The target is thioredoxin from Candidatus Hepatoplasma crinochetorum, and the binder is a nanobody.

Target sequence: MVNEFDENKLKKIIGEKKIIIIDFFATWCGPCQMFGPVFEKFSTEYEKKEIIFAKVDVDKYTDFSADQGVTSIPTIVAYKDGKEFLRFTGFRSLENLKKDFKTLL

Starting nanobody: QVQLVESGGGLVQAGGSLRLSCAASGSISSITFMGWYRQAPGKQRELVAAIASDNSTLYADSVKGRFTLSRDNAKNTVYLQMNSLKPEDTAVYYCNVYTDVQYWGQGTQVTVSS

Predicted structure:
Amino acid sequence: MVNEFDENKLKKIIGEKKIIIIDFFATWCGPCQMFGPVFEKFSTEYEKKEIIFAKVDVDKYTDFSADQGVTSIPTIVAYKDGKEFLRFTGFRSLENLKKDFKTLL
Amino acid sequence: QVQLVESGGGLVQAGGSLRLSCAASGSISSITFMGWYRQAPGKQRELVAAIASDNSTLYADSVKGRFTLSRDNAKNTVYLQMNSLKPEDTAVYYCNVYTDVQYWGQGTQVTVSS
């Protein structure tokens, strides 16, 4: 399941030992609208693992998004132990998303 | 860089049809999204129809069943077939393409008279 947390909770979770994968989006963004369902389906395939899936509206959390280096949307950033280990921008199919994460999860 | 050329707008009676086209050129192999937005006077720009690189499509609820998006890969062109047009469809229609950044066409006017 993809969660929508506030900024303070996101900062806390990023610092934890678990993996968090964040979809940075905006409601007006066409590719974001198409990617959202793909990201949700990806999250259900990893539901039994201790991986947190989240989404962040960059218009609501502008400073947080900028602090994470987000300059275009959709941008997906994955963190483990407070450290980014994967980033990409733009729409990805479910197959390509699985390929991007194949050896990292 | 991606360059976009739009065409096909115009004036049409309610119930009529128009076909918009958007031809893309340049660095087109990195395109992940092509679509159409529209902006009516006094309104925000809204997504109408789009196709992603996995061939999935998205349509605004207001146009489902009336508008059809298609793509001609040989010409690097997307088409928006607009049927059963209503006065509410009157707007400037913009082609939009994404790579790692977005590109916009200059817009084409569609006017539907009652």

Structures and outcomes here are all computed, not measured: a model generated each interface, and the effect on binding was predicted from it. Residue numbers simply count along each chain, so the nanobody's won't match the usual antibody schemes.

## Phe33Tyr, Ala52Leu, Asp54Pro and Leu58Met

This variant changed one CDR1 residue, Phe33, and three in CDR2. The starting model didn't place the nanobody reliably on thioredoxin, so nobody can say what the old side chains touched. Together, the four mutations were predicted to be a loss for binding, and the starting design stayed the running best. The new placement was no more trustworthy, so the contacts don't explain the result, and no single mutation can be blamed.

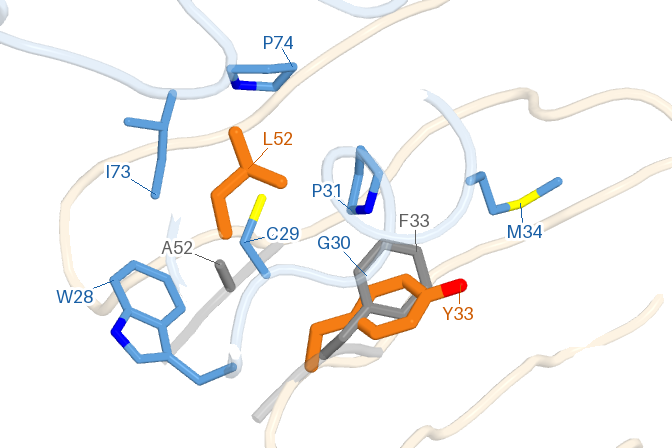
Phe33Tyr and Ala52Leu near target Gly30, Pro31 and Met34, with the old binder laid onto the new pose; old side chains are gray, new ones orange and target residues blue. In every panel, a dashed line is a polar contact in that particular model; the text counts only contacts that most of the models share.

## Ala52Leu

Here the CDR2 mutation Ala52Leu was tried alone, on the starting design. Ala52's contacts were still unknown. The substitution was predicted to reduce affinity for the target, so Ala52 stayed. Leucine is much bulkier than alanine, and the extra size may not have suited this position, but without a dependable pose that is only a guess.

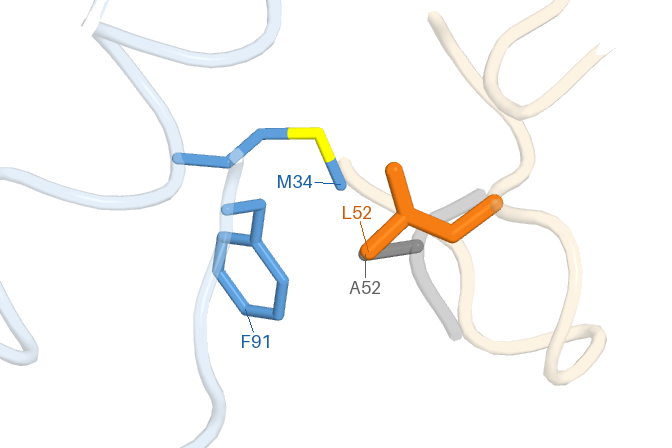
Ala52Leu, with target Met34 and Phe91.

## Asp54Ser

Asp54, also in CDR2, became serine, which is smaller and uncharged. Its original contacts couldn't be read either. Scored against the running best, the variant's predicted binding was judged worse, and Asp54 was kept. Losing the negative charge may have mattered, though no reliable contact backs that up.

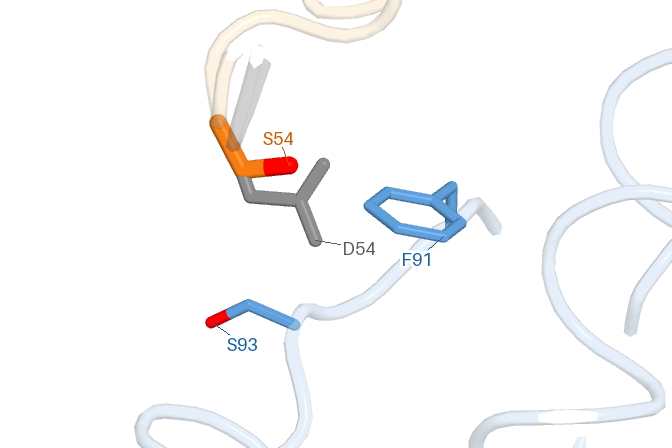
Asp54Ser, with target Phe91 and Ser93.

## Ile28Thr, Thr32Ser, Ala52Leu and Leu58Lys

Two CDR1 mutations were combined with two in CDR2, again starting from side chains with no dependable contacts. Introduced into this binder, the set was a predicted setback for binding, and none of it was carried forward. Ala52Leu had already done poorly alone, so it may have contributed. The other three can't be separated, and the uncertain pose doesn't help.

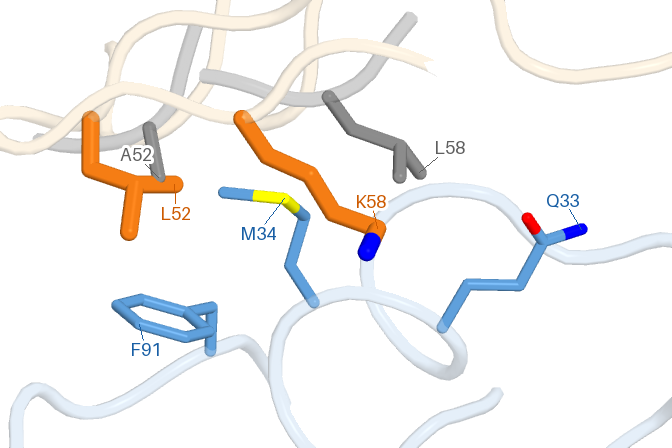
Ala52Leu and Leu58Lys, with target Gln33, Met34 and Phe91.

## Phe33Lys

This single mutation put a long, positively charged side chain in place of the CDR1 aromatic Phe33, whose contacts were still unresolved. Against the target, Phe33Lys made for a worse binder by prediction, and Phe33 stayed. A charged chain is a poor stand-in for a greasy ring if this spot faces a nonpolar surface, but the model gave no clear view of what it faced.

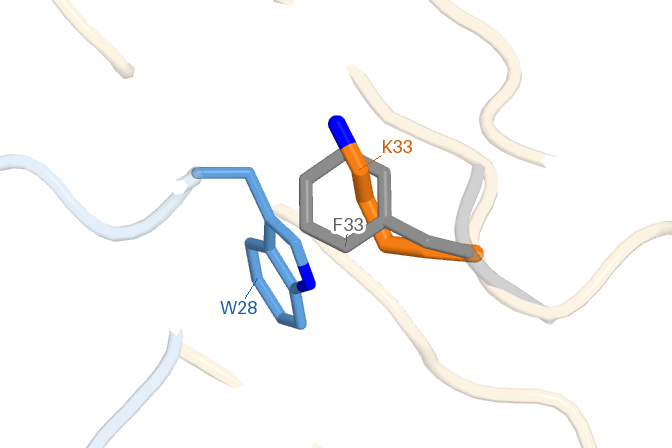
Phe33Lys beside target Trp28, with the old binder laid onto the new pose.

## Tyr98Gly

Attention moved to CDR3, where Tyr98 lost its whole side chain. What the tyrosine had touched was unknown. Tyr98Gly was predicted to be a gain for binding and became the running best. Gly98 itself made no lasting contact with the target, but the nanobody now had a readable placement, with Ala52 packed against target Met34 and Phe91. Perhaps the bulky ring had been in the way.

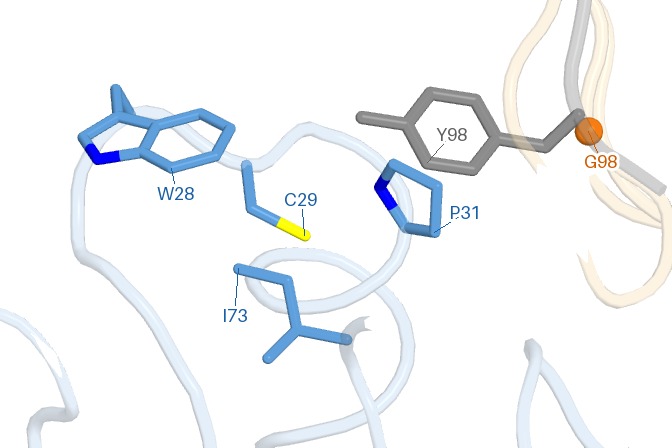
Tyr98Gly, with target Trp28, Cys29, Pro31 and Ile73.

## Ala52Val

With Gly98 in place, Ala52 in CDR2 packed against target Met34 and Phe91. This variant swapped it for valine, a modestly larger nonpolar residue. The substitution was predicted to reduce affinity for the target by a large margin, so alanine remained. The reliable placement was lost too. Valine is nonpolar, like its neighbors, so the contacts don't explain so large a drop.

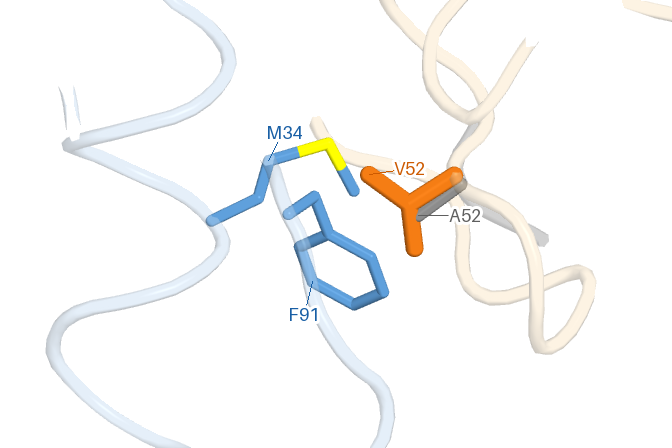
Ala52Val laid onto the earlier design's pose, with target Met34 and Phe91.

## Thr32Gln

Thr32 in CDR1 rested against target Phe91, and glutamine gave it a longer, polar side chain. Scored against the running best, the variant's predicted binding was judged worse, and Thr32 was retained. The model no longer placed the nanobody dependably, so there were no new contacts to explain the loss.

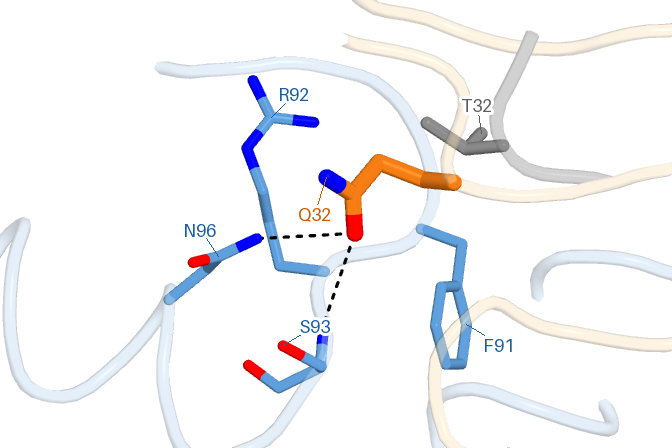
Thr32Gln, with target Phe91, Arg92, Ser93 and Asn96.

## Ser56Thr

Ser56 sat at the edge of CDR2's contact area, only grazing target Met34. Threonine keeps the hydroxyl and adds a methyl group. Introduced into this binder, Ser56Thr was a large predicted setback for binding, and serine stayed. The placement became unreliable again. The added bulk may have been unwelcome, but such a light contact doesn't account for the size of the loss.

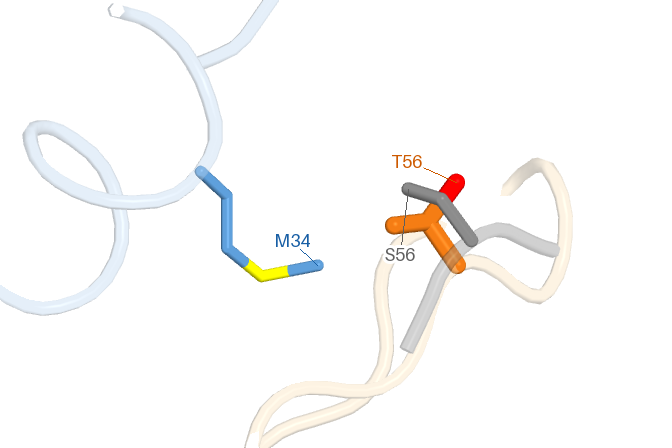
Ser56Thr, with target Met34.

## Ala52Tyr

Position 52 came up again, this time with a large aromatic replacing the alanine packed against target Met34 and Phe91. Against the target, Ala52Tyr made for a far worse binder by prediction, and Ala52 was kept. No dependable pose survived. The likely problem is size: tyrosine needs far more room than alanine did.

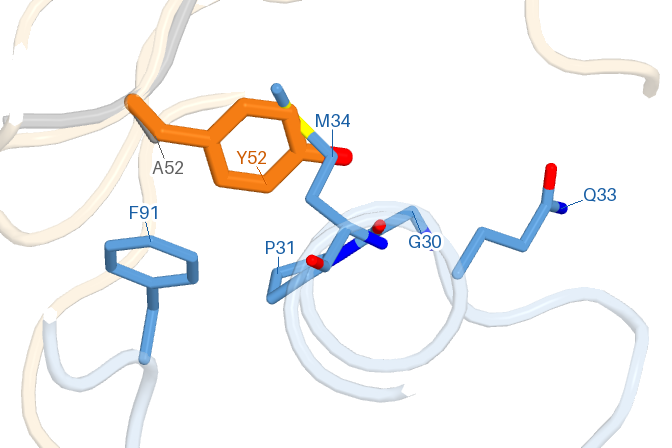
Ala52Tyr laid onto the earlier design's pose, with target Gly30, Pro31, Gln33, Met34 and Phe91.

## Thr32Gln, Ala52Val, Leu58Lys and Thr99Asn

This variant combined four mutations. In the running best, Thr32 packed on target Phe91, Ala52 on Met34 and Phe91, and Leu58 on Gln33 and Met34, while Thr99 in CDR3 brushed Gly90. The combination was predicted to be a gain for binding, and all four mutations were carried forward.

Val52 and Lys58 kept their predecessors' contacts. Gln32 touched Phe91 only lightly, Asn99 reached Thr89 as well as Gly90, and the unchanged Asp54 lost its packing on Phe91. Thr32Gln and Ala52Val had each failed alone, so their effects seem to depend on context. Which mutation helped can't be told from this set.

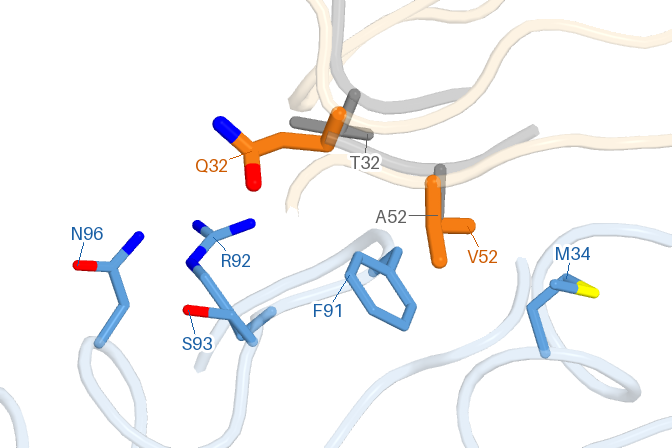
Ala52Val and Thr32Gln, with target Met34, Phe91, Arg92, Ser93 and Asn96.

## Asn99Asp

The new Asn99 lightly touched target Thr89 and Gly90. Aspartate is nearly the same size but carries a negative charge. The substitution was predicted to reduce affinity for the target, so Asn99 stayed. Asp99 made the same light contacts, which leaves the loss unexplained. The added charge is the obvious difference, but nothing modelled shows how it hurt.

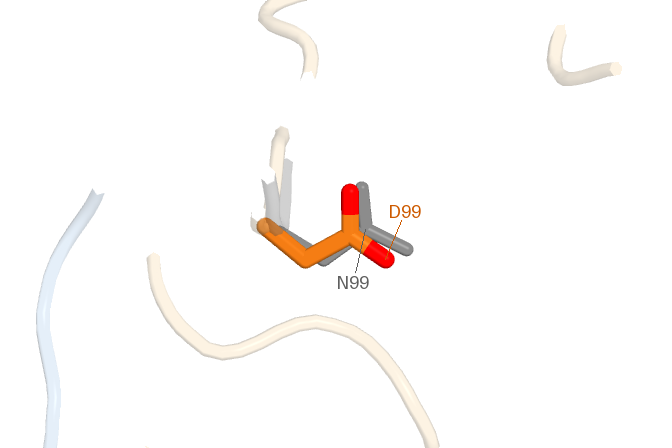
Asn99Asp, with no target residue close enough to be drawn.

## Asp100Gln

Next door in CDR3, Asp100 formed a salt bridge with target Arg92. Glutamine is longer and uncharged. Scored against the running best, the variant's predicted binding was judged about equivalent, and Asp100 was kept. Gln100 gave up the salt bridge and packed on Thr89 instead. The two interactions may roughly have offset each other.

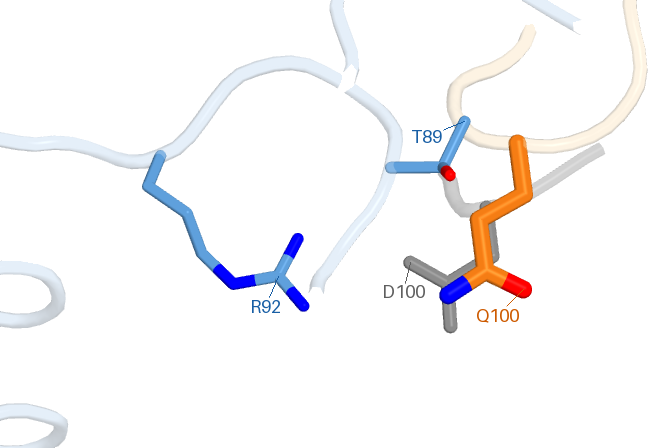
Asp100Gln, with target Thr89 and Arg92.

## Gln32His, Val52Tyr, Ser56Tyr and Asn99Thr

These four mutations spanned all three CDRs. Gln32 lightly touched target Phe91, Val52 packed on Met34 and Phe91, Ser56 grazed Met34, and Asn99 brushed Thr89 and Gly90. Introduced into this binder, the set was a large predicted setback for binding, and none was kept. The reliable placement disappeared. Two big tyrosines in CDR2 may have crowded the interface, in line with the earlier Ala52Tyr result, but the individual effects weren't isolated.

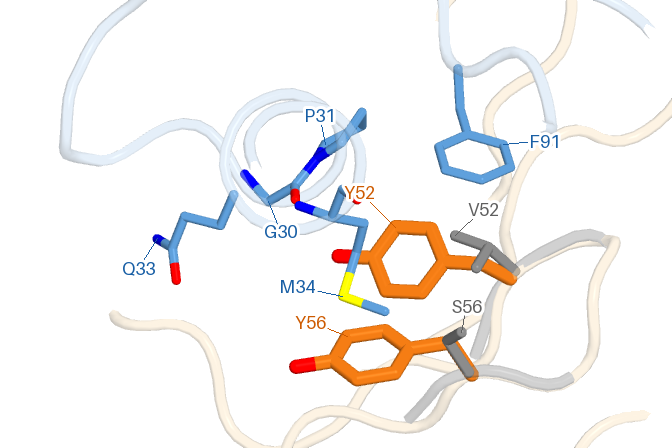
Val52Tyr and Ser56Tyr laid onto the earlier design's pose, with target Gly30, Pro31, Gln33, Met34 and Phe91.

## Gln32Pro, Ser53Thr, Asp54Gly and Ser56Asp

All four original residues made light contacts: Gln32 and Ser53 with target Phe91, Asp54 with Phe91 and Ser93, and Ser56 with Met34. Against the target, the combination made for a worse binder by prediction, and the running best was unchanged.

None of the four new residues held a steady contact. The nanobody shifted, so that Asp100 packed on Thr89 and Gln102 on Pro31, while framework Leu47 came off Gly30. Losing several small contacts together may have outweighed those gains.

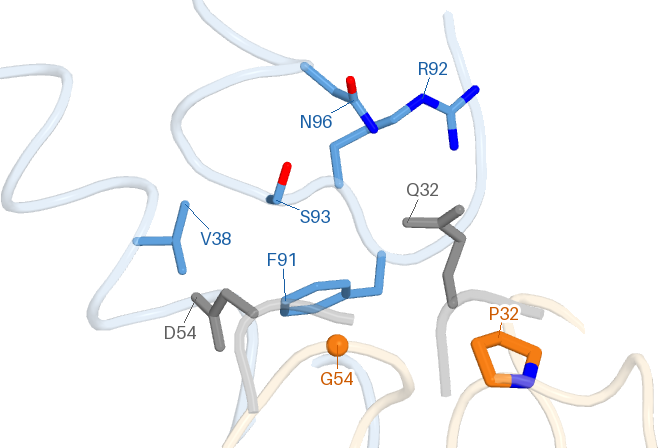
Asp54Gly and Gln32Pro, with target Val38, Phe91, Arg92, Ser93 and Asn96.

## Phe33Trp, Ala50Gly, Thr57Lys and Asp100Arg

Phe33 packed on target Gly30, Pro31 and Met34, Ala50 also packed on Met34, Thr57 grazed Met34, and Asp100 paired with Arg92. The four mutations together were predicted to be a large loss for binding, and all were dropped. No dependable pose remained. Asp100Arg would set positive charge against positive Arg92, a plausible contributor, but the others were never separated from it.

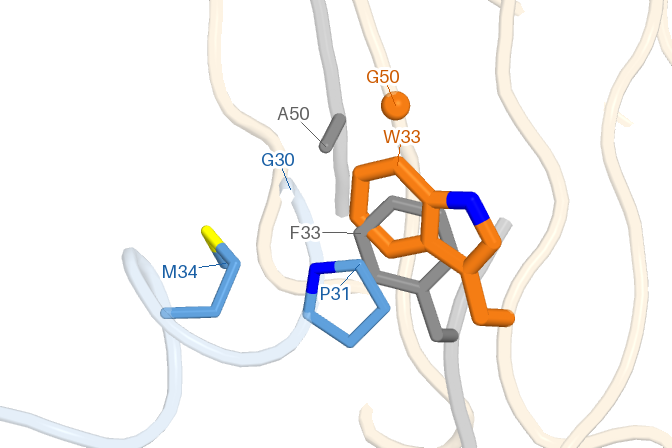
Phe33Trp and Ala50Gly, with target Gly30, Pro31 and Met34.

## Val101Gly

Val101, in CDR3, had no steady contact with the target, and glycine removed its side chain. The substitution was predicted to enhance affinity for the target, and Gly101 was carried forward. It touched Pro31 only lightly. The larger changes were nearby: Gln32 gained a hydrogen bond to Asn96, and Asn99 packed on Phe91 and formed a backbone-to-backbone hydrogen bond with it. Removing the valine's bulk may have let the loops settle closer.

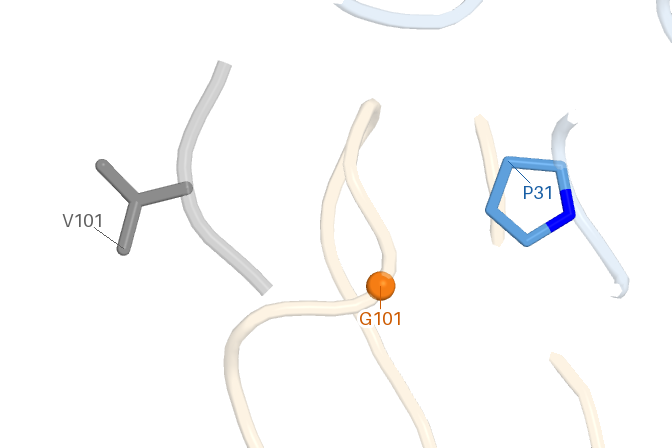
Val101Gly beside target Pro31, with the old binder laid onto the new pose.

## Asp100Thr

In this updated pose, Asp100 packed on target Thr89 and its side chain hydrogen-bonded to the backbone of Gly90. Threonine is uncharged and carries a methyl group. Scored against the running best, the variant's predicted binding was judged better, and Thr100 was adopted. It gave up the hydrogen bond but packed on both Ile73 and Thr89. An uncharged side chain with a methyl group probably suits nonpolar Ile73 better than aspartate does.

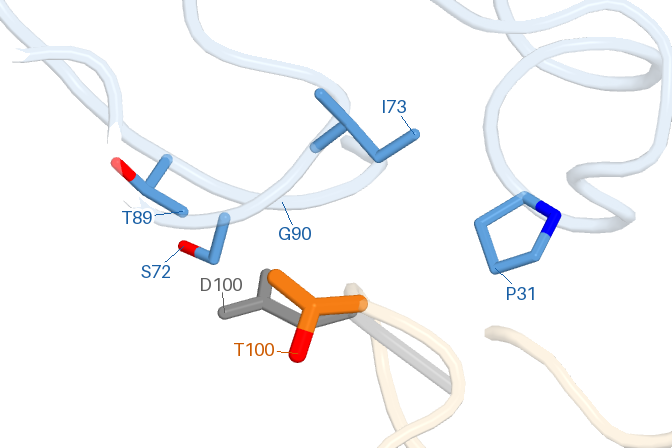
Asp100Thr, with target Pro31, Ser72, Ile73, Thr89 and Gly90.

## The overall best, and what this target wants

The Asp100Thr variant finished as the best design, predicted to bind far better than the start, with a confidently modelled interface.

Final nanobody: QVQLVESGGGLVQAGGSLRLSCAASGSISSIQFMGWYRQAPGKQRELVAAIVSDNSTKYADSVKGRFTLSRDNAKNTVYLQMNSLKPEDTAVYYCNVGNTGQYWGQGTQVTVSS

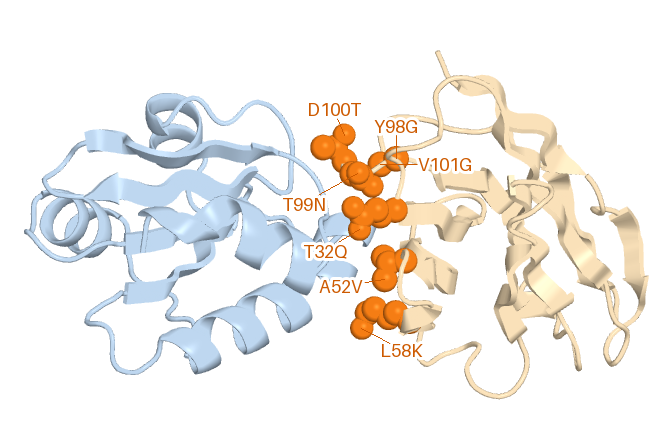
The whole final complex, with the target pale blue, the binder pale orange and the side chains that differ from the start as orange spheres.

The predictions favor a mostly nonpolar center. Binder Phe33 covers target Gly30, Pro31 and Met34, and every replacement tried there lost, though only lysine was tested alone. Ala50 and Val52 pack on Met34, with Val52 also reaching Phe91. Keep position 52 small to medium: leucine and tyrosine each lost alone in the original context, while valine worked only alongside other mutations.

Around that center, polar side chains have a place. In the final model, Gln32 packs on Phe91 and hydrogen-bonds to Asn96 and the backbone of Ser93. Lys58 packs on Gln33 and Met34, but its own effect was never isolated. Framework Tyr37 and Leu47 add support around Trp28 and Gly30, so they are worth preserving. So are Ser56 and Asp54, since every change tried at either was predicted to hurt, alone or in a group.

In CDR3, the predictions favor glycine at 98 and 101, where bulk seemed unhelpful. They favor asparagine over aspartate at 99, where the backbone bonds to Phe91, and a compact, uncharged threonine at 100, against Ile73 and Thr89. Avoid oversized residues at 52, and be wary of positive charge near Arg92. Finally, retest mutations as the pose changes: glutamine at 32 and valine at 52 both failed alone, yet both belong to the best design.